# Fitting a nanobody to a Yersinia pilus chaperone

A surface that mixes nonpolar side chains with carboxylates poses a chemical problem: a binder must displace water from the former without leaving the latter buried and unpaired. The target here, a putative pili chaperone protein from Yersinia, offers such a surface to a nanobody. Structures and outcomes alike are computational predictions, and none has been measured.

Target sequence: MKLLKILLIVYFACGGYSAYASIQITATRIIFDEKSKEQVIRVNNIGDLPSLVQVWLESDRDSIDSGDVEKEDLPFVISPPVSRINAGKGKSFRVFKTEEAKVKFPRDRETLLWVNVLDIPPEVENDNAKNKLNLAFRTRLKFLYRPIGLSSDPRVAAESVSWVAKRTGKTINIKGENKSPYHISIGKFVVTDGSKKIDLTGGMILPYSNYEFDFKVTDLSNQPIKLFYSYITDLGAFVEKEIILE

Starting nanobody: QVQLVESGGALVQPGGSLRLSCAASGFEFIILSMRWYRQAPGKEREWVAGIDYIVDTTSYEDSVKGRFTISRDDARNTVYLQMNSLKPEDTAVYYCAARVLPLSRRGRKSTYWGQGTQVTVSS

The two are predicted to dock like this:
Amino acid sequence: MKLLKILLIVYFACGGYSAYASIQITATRIIFDEKSKEQVIRVNNIGDLPSLVQVWLESDRDSIDSGDVEKEDLPFVISPPVSRINAGKGKSFRVFKTEEAKVKFPRDRETLLWVNVLDIPPEVENDNAKNKLNLAFRTRLKFLYRPIGLSSDPRVAAESVSWVAKRTGKTINIKGENKSPYHISIGKFVVTDGSKKIDLTGGMILPYSNYEFDFKVTDLSNQPIKLFYSYITDLGAFVEKEIILE
Amino acid sequence: QVQLVESGGALVQPGGSLRLSCAASGFEFIILSMRWYRQAPGKEREWVAGIDYIVDTTSYEDSVKGRFTISRDDARNTVYLQMNSLKPEDTAVYYCAARVLPLSRRGRKSTYWGQGTQVTVSS
């Protein structure tokens, strides 16, 4: 009884402090199948004030955070491109593909683009026309365009990554091969040789590509190398994997 | 790409009224706020009134509060400054300024200014 009451109190208290950003996006990624005419990016304003939200696509995740970046000619239109969202309300931003999408991107693989969702702060009262650096919060989501006719499916592709480990002294090399047309999003890696566990940064394996990394261990071991990791599904779920390597 | 054109400046007697207009034109932008400034001879340009389009609030410099009213007409893309109970101290060139978000400029705001309109309050 006392432990349950303590858990409930902590849970409600933590829940009450969750609103650091005013803008919340329900999806973690957008999947655009070529068969679809549109996709929706749902944005909610969980703050106490209206927000102005701008949404656009880019091909480069790490584009310069500058309004002077030249506009890309991507075959998608977002409607509306900018919207005011009142406190406690949401807005659906519709993404339409143009006819150029079929010729712009490779037909044999999934193409990765990035959705940017920018929360633009209100203007400051009383003129302060002085050059103020107003902090705007930007969220980036993967946008995955899938041509018709791709082999396999994303989950089978994620399950079919082949992993190889090579041990050279105290260095362990791990290589994963993605022979599929899909991007495989990988969460945190944990590698062990039986005596130590080492946490590694996750990543992404591009279509028809390899993902490779090295690390050093402190002790030599004769035990099998084990890899624990997760991959991320279209719906944003993490699926845990354990792989025993030589 | 944004142009602002002020109009309505004139010579009026103390206690009179004027209505200034600022029409915004251009392509592919969102107005964030519209503001009126004024500059008397030999003085620095000073803020007079503003209207914020995101939070729908108006604000005024203390010396004009209760006498000036800022309003907007979204169909005409125009902002007005109704100036009542004018005083000689209100004599200035009045400038409209727009704080905008160009749709091509990812989150980067820009400020555009009109040419100014002369208001003279004299006996």
């Amino acid at each position: 009884m006392k432990l349950l009451k303590i858990l409930l109190i902590v849970y409600f208290a933590c829940g009450g402090y969750s609103a650091y950003a005013s803008i919340q996006i329900t999806a973690t990624r957008i999947i655009f199948d070529e068969k679809s005419k549109e996709q929706v990016i749902r944005v909610n304003n969980i703050g106490d004030l209206p927000s102005l939200v701008q949404v656009w696509l880019e091909s480069d995740r790490d584009s310069i955070d500058s309004g002077d970046v030249e506009k890309e000619d991507l075959p998608f239109v977002i409607s509306p491109p900018v919207s005011r969202i009142n406190a406690g309300k949401g807005k659906s931003f519709r993404v339409f593909k143009t006819e150029e999408a079929k010729v712009k991107f490779p037909r044999d693989r999934e193409t990765l683009l990035w959705v940017n969702v920018l929360d633009i702060p209100p203007e400051v009262e009383n003129d302060n026309a002085k050059n103020k650096l107003n902090l705007a919060f930007r969220t980036r989501l993967k946008f995955l365009y899938r041509p018709i006719g791709l082999s396999s499916d994303p989950r089978v592709a994620a399950e079919s990554v082949s992993w190889v480990a090579k041990r050279t002294g105290k260095t362990i090399n791990i290589k994963g091969e993605n022979k599929s047309p899909y991007h495989i999003s990988i969460g945190k890696f944990v590698v062990t040789d039986g005596s130590k566990k080492i946490d590694l940064t996750g990543g992404m394996i591009l279509p028809y590509s390899n993902y490779e990394f090295d690390f050093k261990v402190t002790d030599l071991s004769n035990q099998p190398i084990k890899l624990f990791y997760s991959y991320i599904t279209d719906l944003g779920a993490f699926v845990e994997k354990e792989i025993i390597l030589e | 790409q944004v142009q602002l054109v002020e109009s309505g400046g004139a010579l009026v007697q103390p206690g009179g009224s004027l209505r200034l207009s600022c029409a915004a034109s251009g392509f592919e932008f969102i107005i964030l706020s519209m503001r009126w400034y004024r500059q008397a001879p030999g003085k620095e340009r000073e803020w007079v009134a503003g209207i914020d389009y995101i939070v729908d609030t108006t604000s005024y410099e203390d010396s004009v509060k209760g006498r000036f009213t800022i309003s907007r007409d979204d169909a005409r893309n125009t902002v007005y400054l109704q100036m009542n109970s004018l005083k000689p101290e209100d004599t200035a060139v009045y400038y409209c300024a727009a704080r905008v978000l160009p749709l091509s400029r990812r989150g980067r705001k820009s400020t555009y200014w009109g040419q100014g309109t002369q208001v003279t309050v004299s006996s």

Each design makes one mutation in the reference, the best nanobody so far, and is compared with it. Mutated positions always belong to the nanobody.

## The CDR2 tip and the CDR1 edge

With I to S at position 54, predicted binding is reduced. In the reference, this CDR2 isoleucine rests against target P50 and L52, and its backbone hydrogen-bonds to target R84. The variant cannot be placed reliably, but serine is plausibly too small and polar to replace that packing.

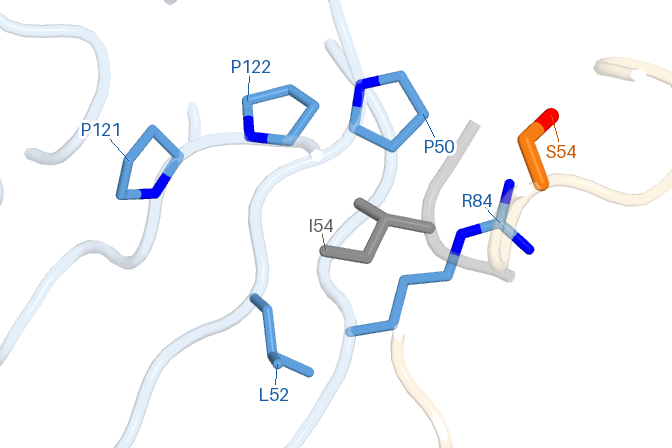
I to S at position 54, overlaid on the reference pose, with the old side chain gray, the new one orange and target residues, including P50, L52 and R84, blue. Throughout, dashed lines are the polar contacts of just the one model drawn; only those that persist from model to model count as bonds in the text.

R to E at position 35 gives a predicted loss. The CDR1 arginine forms salt bridges with target E123 and D127. No dependable complex emerges for glutamate, which would presumably repel these acids.

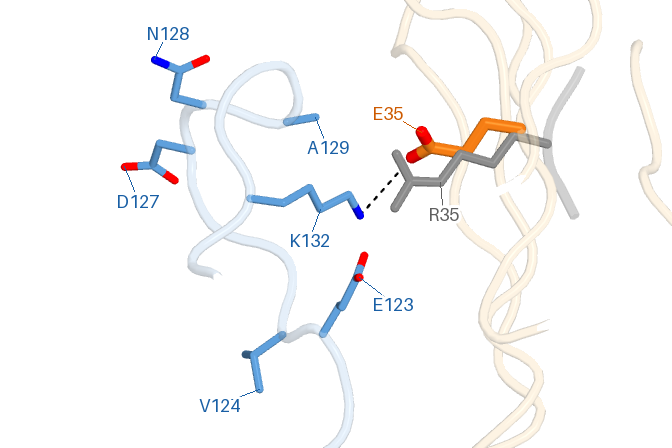
R to E at position 35, near target E123, D127 and K132.

For R to Y at position 35, predicted binding is also reduced, and the binding geometry is again uncertain. Since a neutral replacement suffers too, the missing positive charge is a likelier common cause than repulsion alone. The starting nanobody remains the reference.

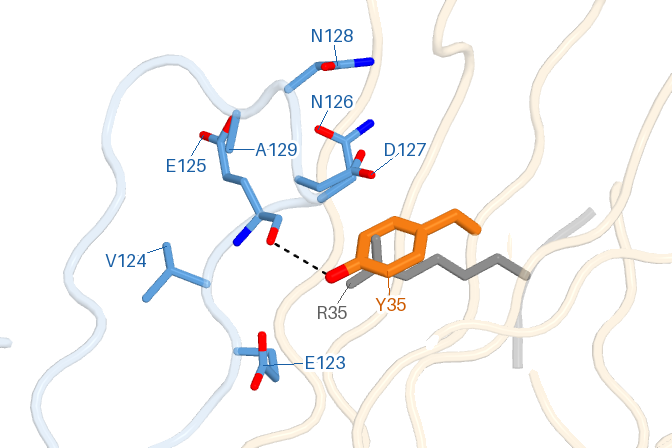
R to Y at position 35, beside the target stretch from E123 to A129.

## CDR3 around target W56 and G67

R to Y at position 108 leaves predicted binding essentially unchanged. Arginine only grazes target D65 and G67, whereas tyrosine settles against G67. The closer contact brings no clear benefit, so arginine stays.

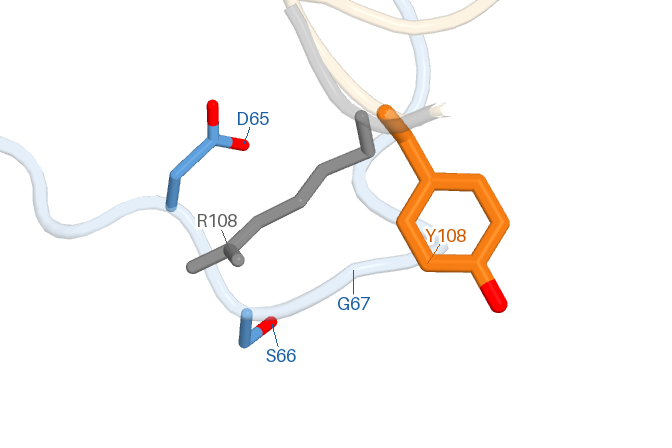
R to Y at position 108, with target D65, S66 and G67.

G to R at position 107 reduces predicted binding. The glycine backbone hydrogen-bonds to target Q54, a close approach that may leave little room for a side chain. The variant's placement is too uncertain to confirm this.

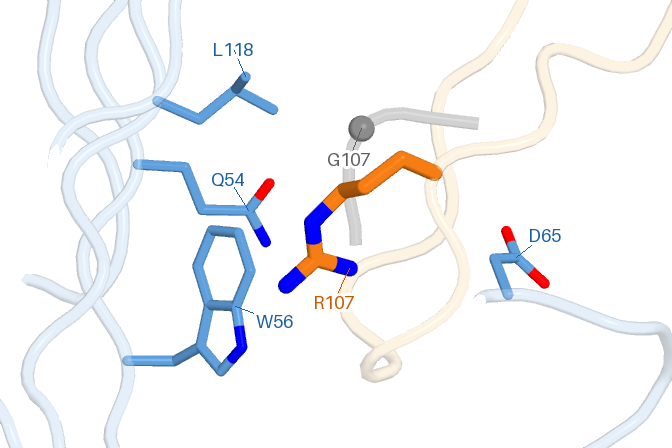
G to R at position 107, among target Q54, W56, D65 and L118.

R to P at position 106 brings a predicted gain and becomes the reference. Arginine lies against target W56 and forms a salt bridge with target E58. Proline gives up the bridge, keeps the W56 contact and adds target K71. Elsewhere, nanobody L32, I54 and L101 gain packing against target I120, P122 and Q54, respectively. Proline restricts the backbone, so it may hold CDR3 in a shape that seats the nanobody more snugly.

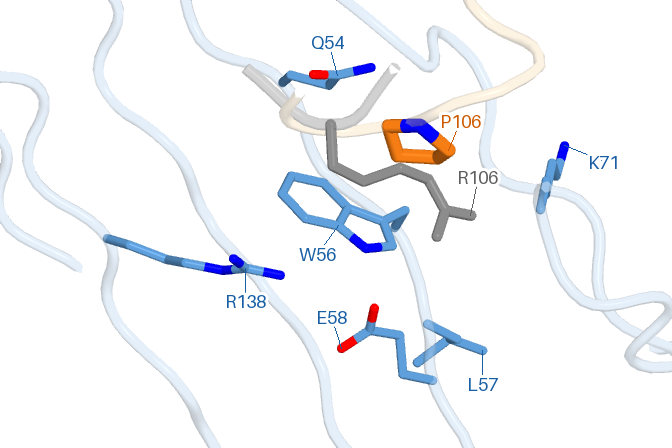
R to P at position 106, near target W56, E58 and K71.

## CDR2 against target P122

D to H at position 52 causes a large predicted loss. Aspartate contacts target P122 and hydrogen-bonds to the backbone of target E123. The histidine design has no trustworthy bound arrangement; its bulkier ring probably cannot reproduce this short-range fit.

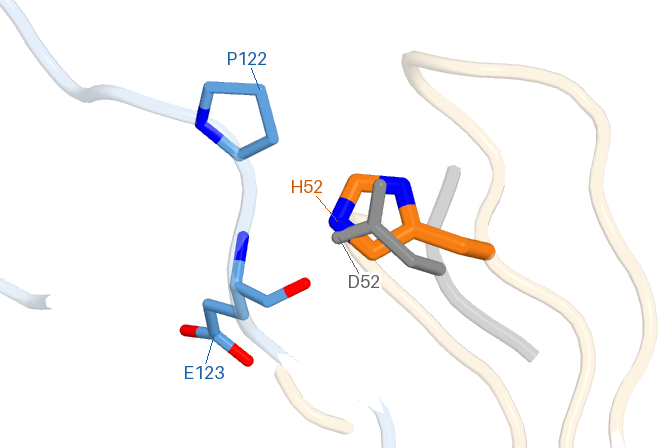
D to H at position 52, beside target P122 and E123.

With V to A at position 55, predicted binding is greatly improved, and this design becomes the reference. Valine touches target P50 and P122, while alanine touches only P122. Nanobody I54 now reaches target S51, and nanobody R108 pairs with target D68. There are apparent costs: nanobody R35 loses its bridge to target D127, and nanobody D52 approaches the like charge of target E123. The smaller side chain may let CDR2 settle more comfortably, although the contacts alone do not explain so large a gain.

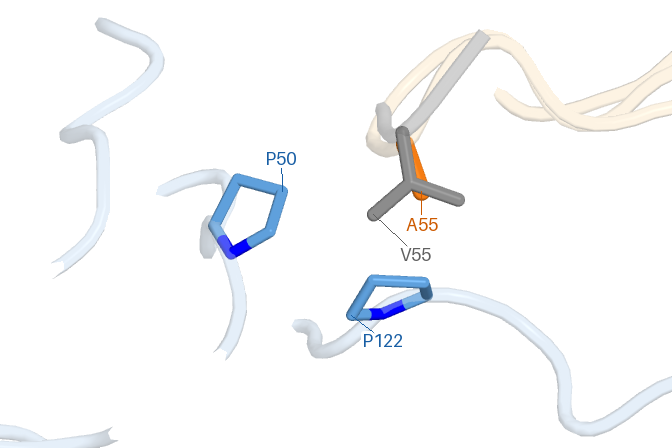
V to A at position 55, with target P50 and P122.

## The strands bearing target Q54, V82 and I120

After I to V at position 30, predicted binding is about the same. Either side chain at this CDR1 position meets target V82, suggesting that the extra carbon matters little. Isoleucine is retained.

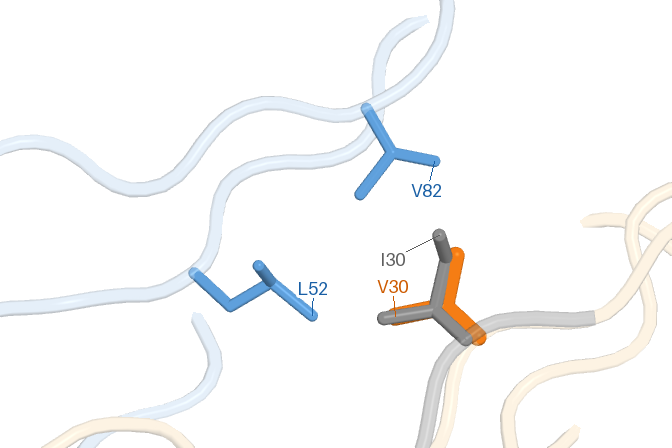
I to V at position 30, near target L52 and V82.

G to M at position 107 sharply reduces predicted binding. Methionine reaches target W56, L118 and R138, but the backbone hydrogen bond to target Q54 disappears. So do the packing of nanobody L101 against that glutamine, the backbone bond from nanobody S104 to target K71, and the salt bridge from nanobody R105 to target E70. Together with the arginine result, this suggests that bulk here dislodges the loop.

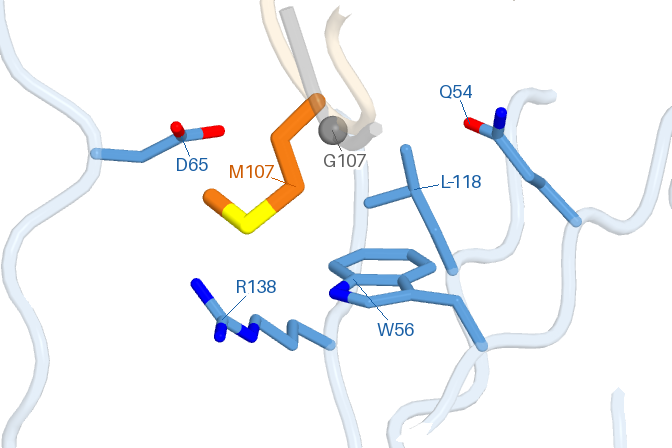
G to M at position 107, among target Q54, W56, L118 and R138.

P to S at position 102 improves predicted binding and is carried into the reference. Proline only brushes target Q54, whereas serine hydrogen-bonds to it through the backbone. Replacing proline frees an amide NH and relaxes the chain, so the benefit may owe more to the backbone than to the hydroxyl.

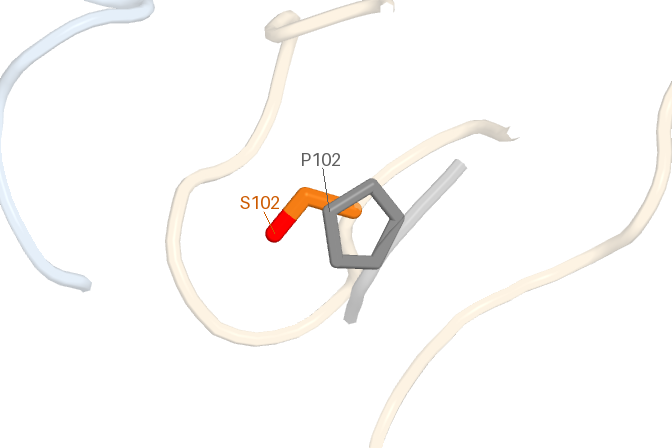
P to S at position 102, with no target residue near enough to be drawn.

L to K at position 101 produces a large predicted loss. Leucine nestles against target Q54, V82 and I120. Lysine keeps contact with Q54 and I120, even hydrogen-bonding to the glutamine, but leaves V82. Nanobody S102 and G107 lose their backbone bonds to target Q54, though nanobody L103 gains one. The likely costs are a charge in a largely nonpolar patch and a disturbed hydrogen-bond network.

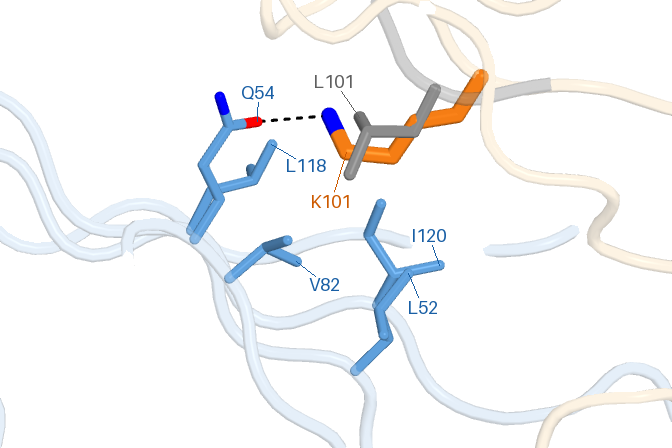
L to K at position 101, near target Q54, V82 and I120.

## The acidic borders

S to R at position 59 makes no appreciable difference to predicted binding. Both residues contact target E125, and arginine adds a salt bridge to it. The cost of stripping water from the charges may cancel their attraction. Serine stays.

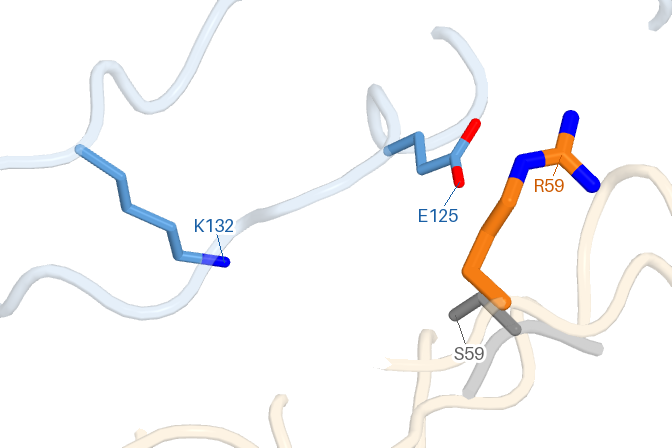
S to R at position 59, with target E125 and K132.

With R to K at position 105, predicted binding holds steady. Arginine skims target G67 through E70, while lysine lies more closely against target D68, V69 and E70. Both keep a positive charge near this acidic stretch, which may be why they perform alike. The mutation is not kept.

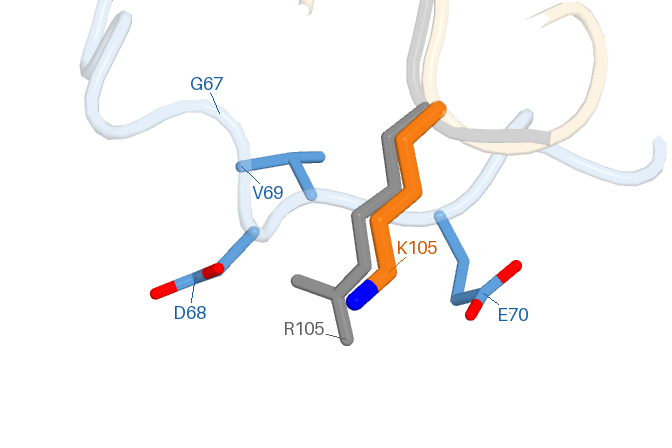
R to K at position 105, beside target G67, D68, V69 and E70.

R to K at position 99 leaves predicted binding effectively unchanged, and the reference stands. Lysine preserves the salt bridge to target E123 but lacks arginine's hydrogen bond to target N134, which therefore appears dispensable.

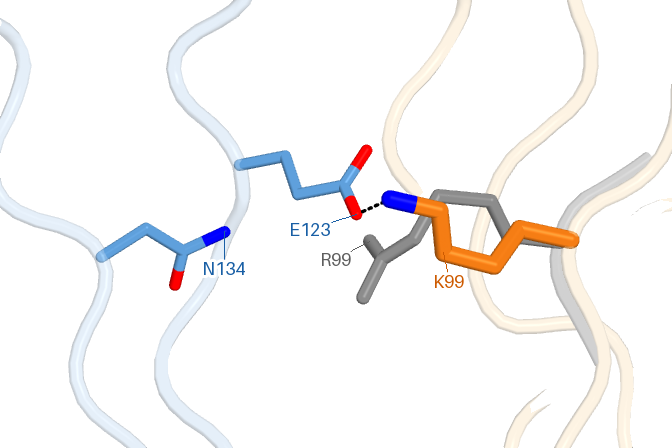
R to K at position 99, with target E123 and N134.

## The interface as a whole

The best design combines R to P at position 106, V to A at position 55 and P to S at position 102. Its predicted binding is greatly improved over the start, and its interface is modelled with confidence.

Final nanobody: QVQLVESGGALVQPGGSLRLSCAASGFEFIILSMRWYRQAPGKEREWVAGIDYIADTTSYEDSVKGRFTISRDDARNTVYLQMNSLKPEDTAVYYCAARVLSLSRPGRKSTYWGQGTQVTVSS

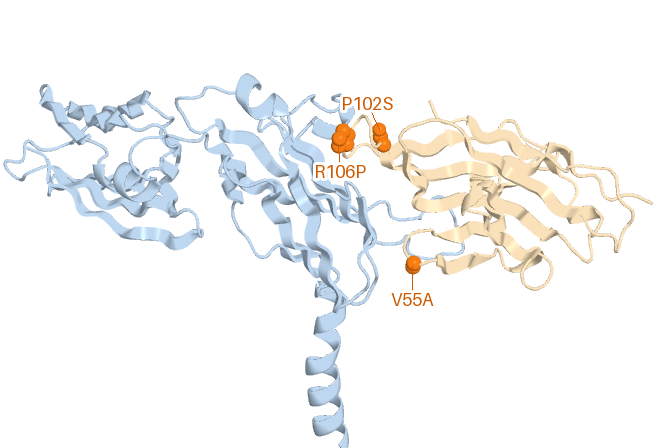
The final complex, with the target pale blue, the nanobody pale orange and the side chains that differ from the start as orange spheres.

The predictions favor nonpolar side chains at nanobody positions 54 and 101, which between them cover target P50, L52, V82, I120 and P122. Around these anchors they favor compact residues: aspartate at 52 against the target backbone, alanine at 55, and proline at 106 against target W56. Serine at 102 and glycine at 107 let the CDR3 backbone hydrogen-bond to target Q54.

Near target E123, either arginine or lysine serves at position 99. Arginine is preferred at 35, although that position is tested only in the starting design, and its salt bridges are absent from the final model. Positions 30, 59, 105 and 108 tolerate the replacements tried without benefiting from them.

The predictions argue against bulk at 107, histidine at 52, a small polar residue at 54 and lysine at 101. On this target, a side chain that adds contacts can still bring a predicted loss when the loop's existing backbone bonds give way.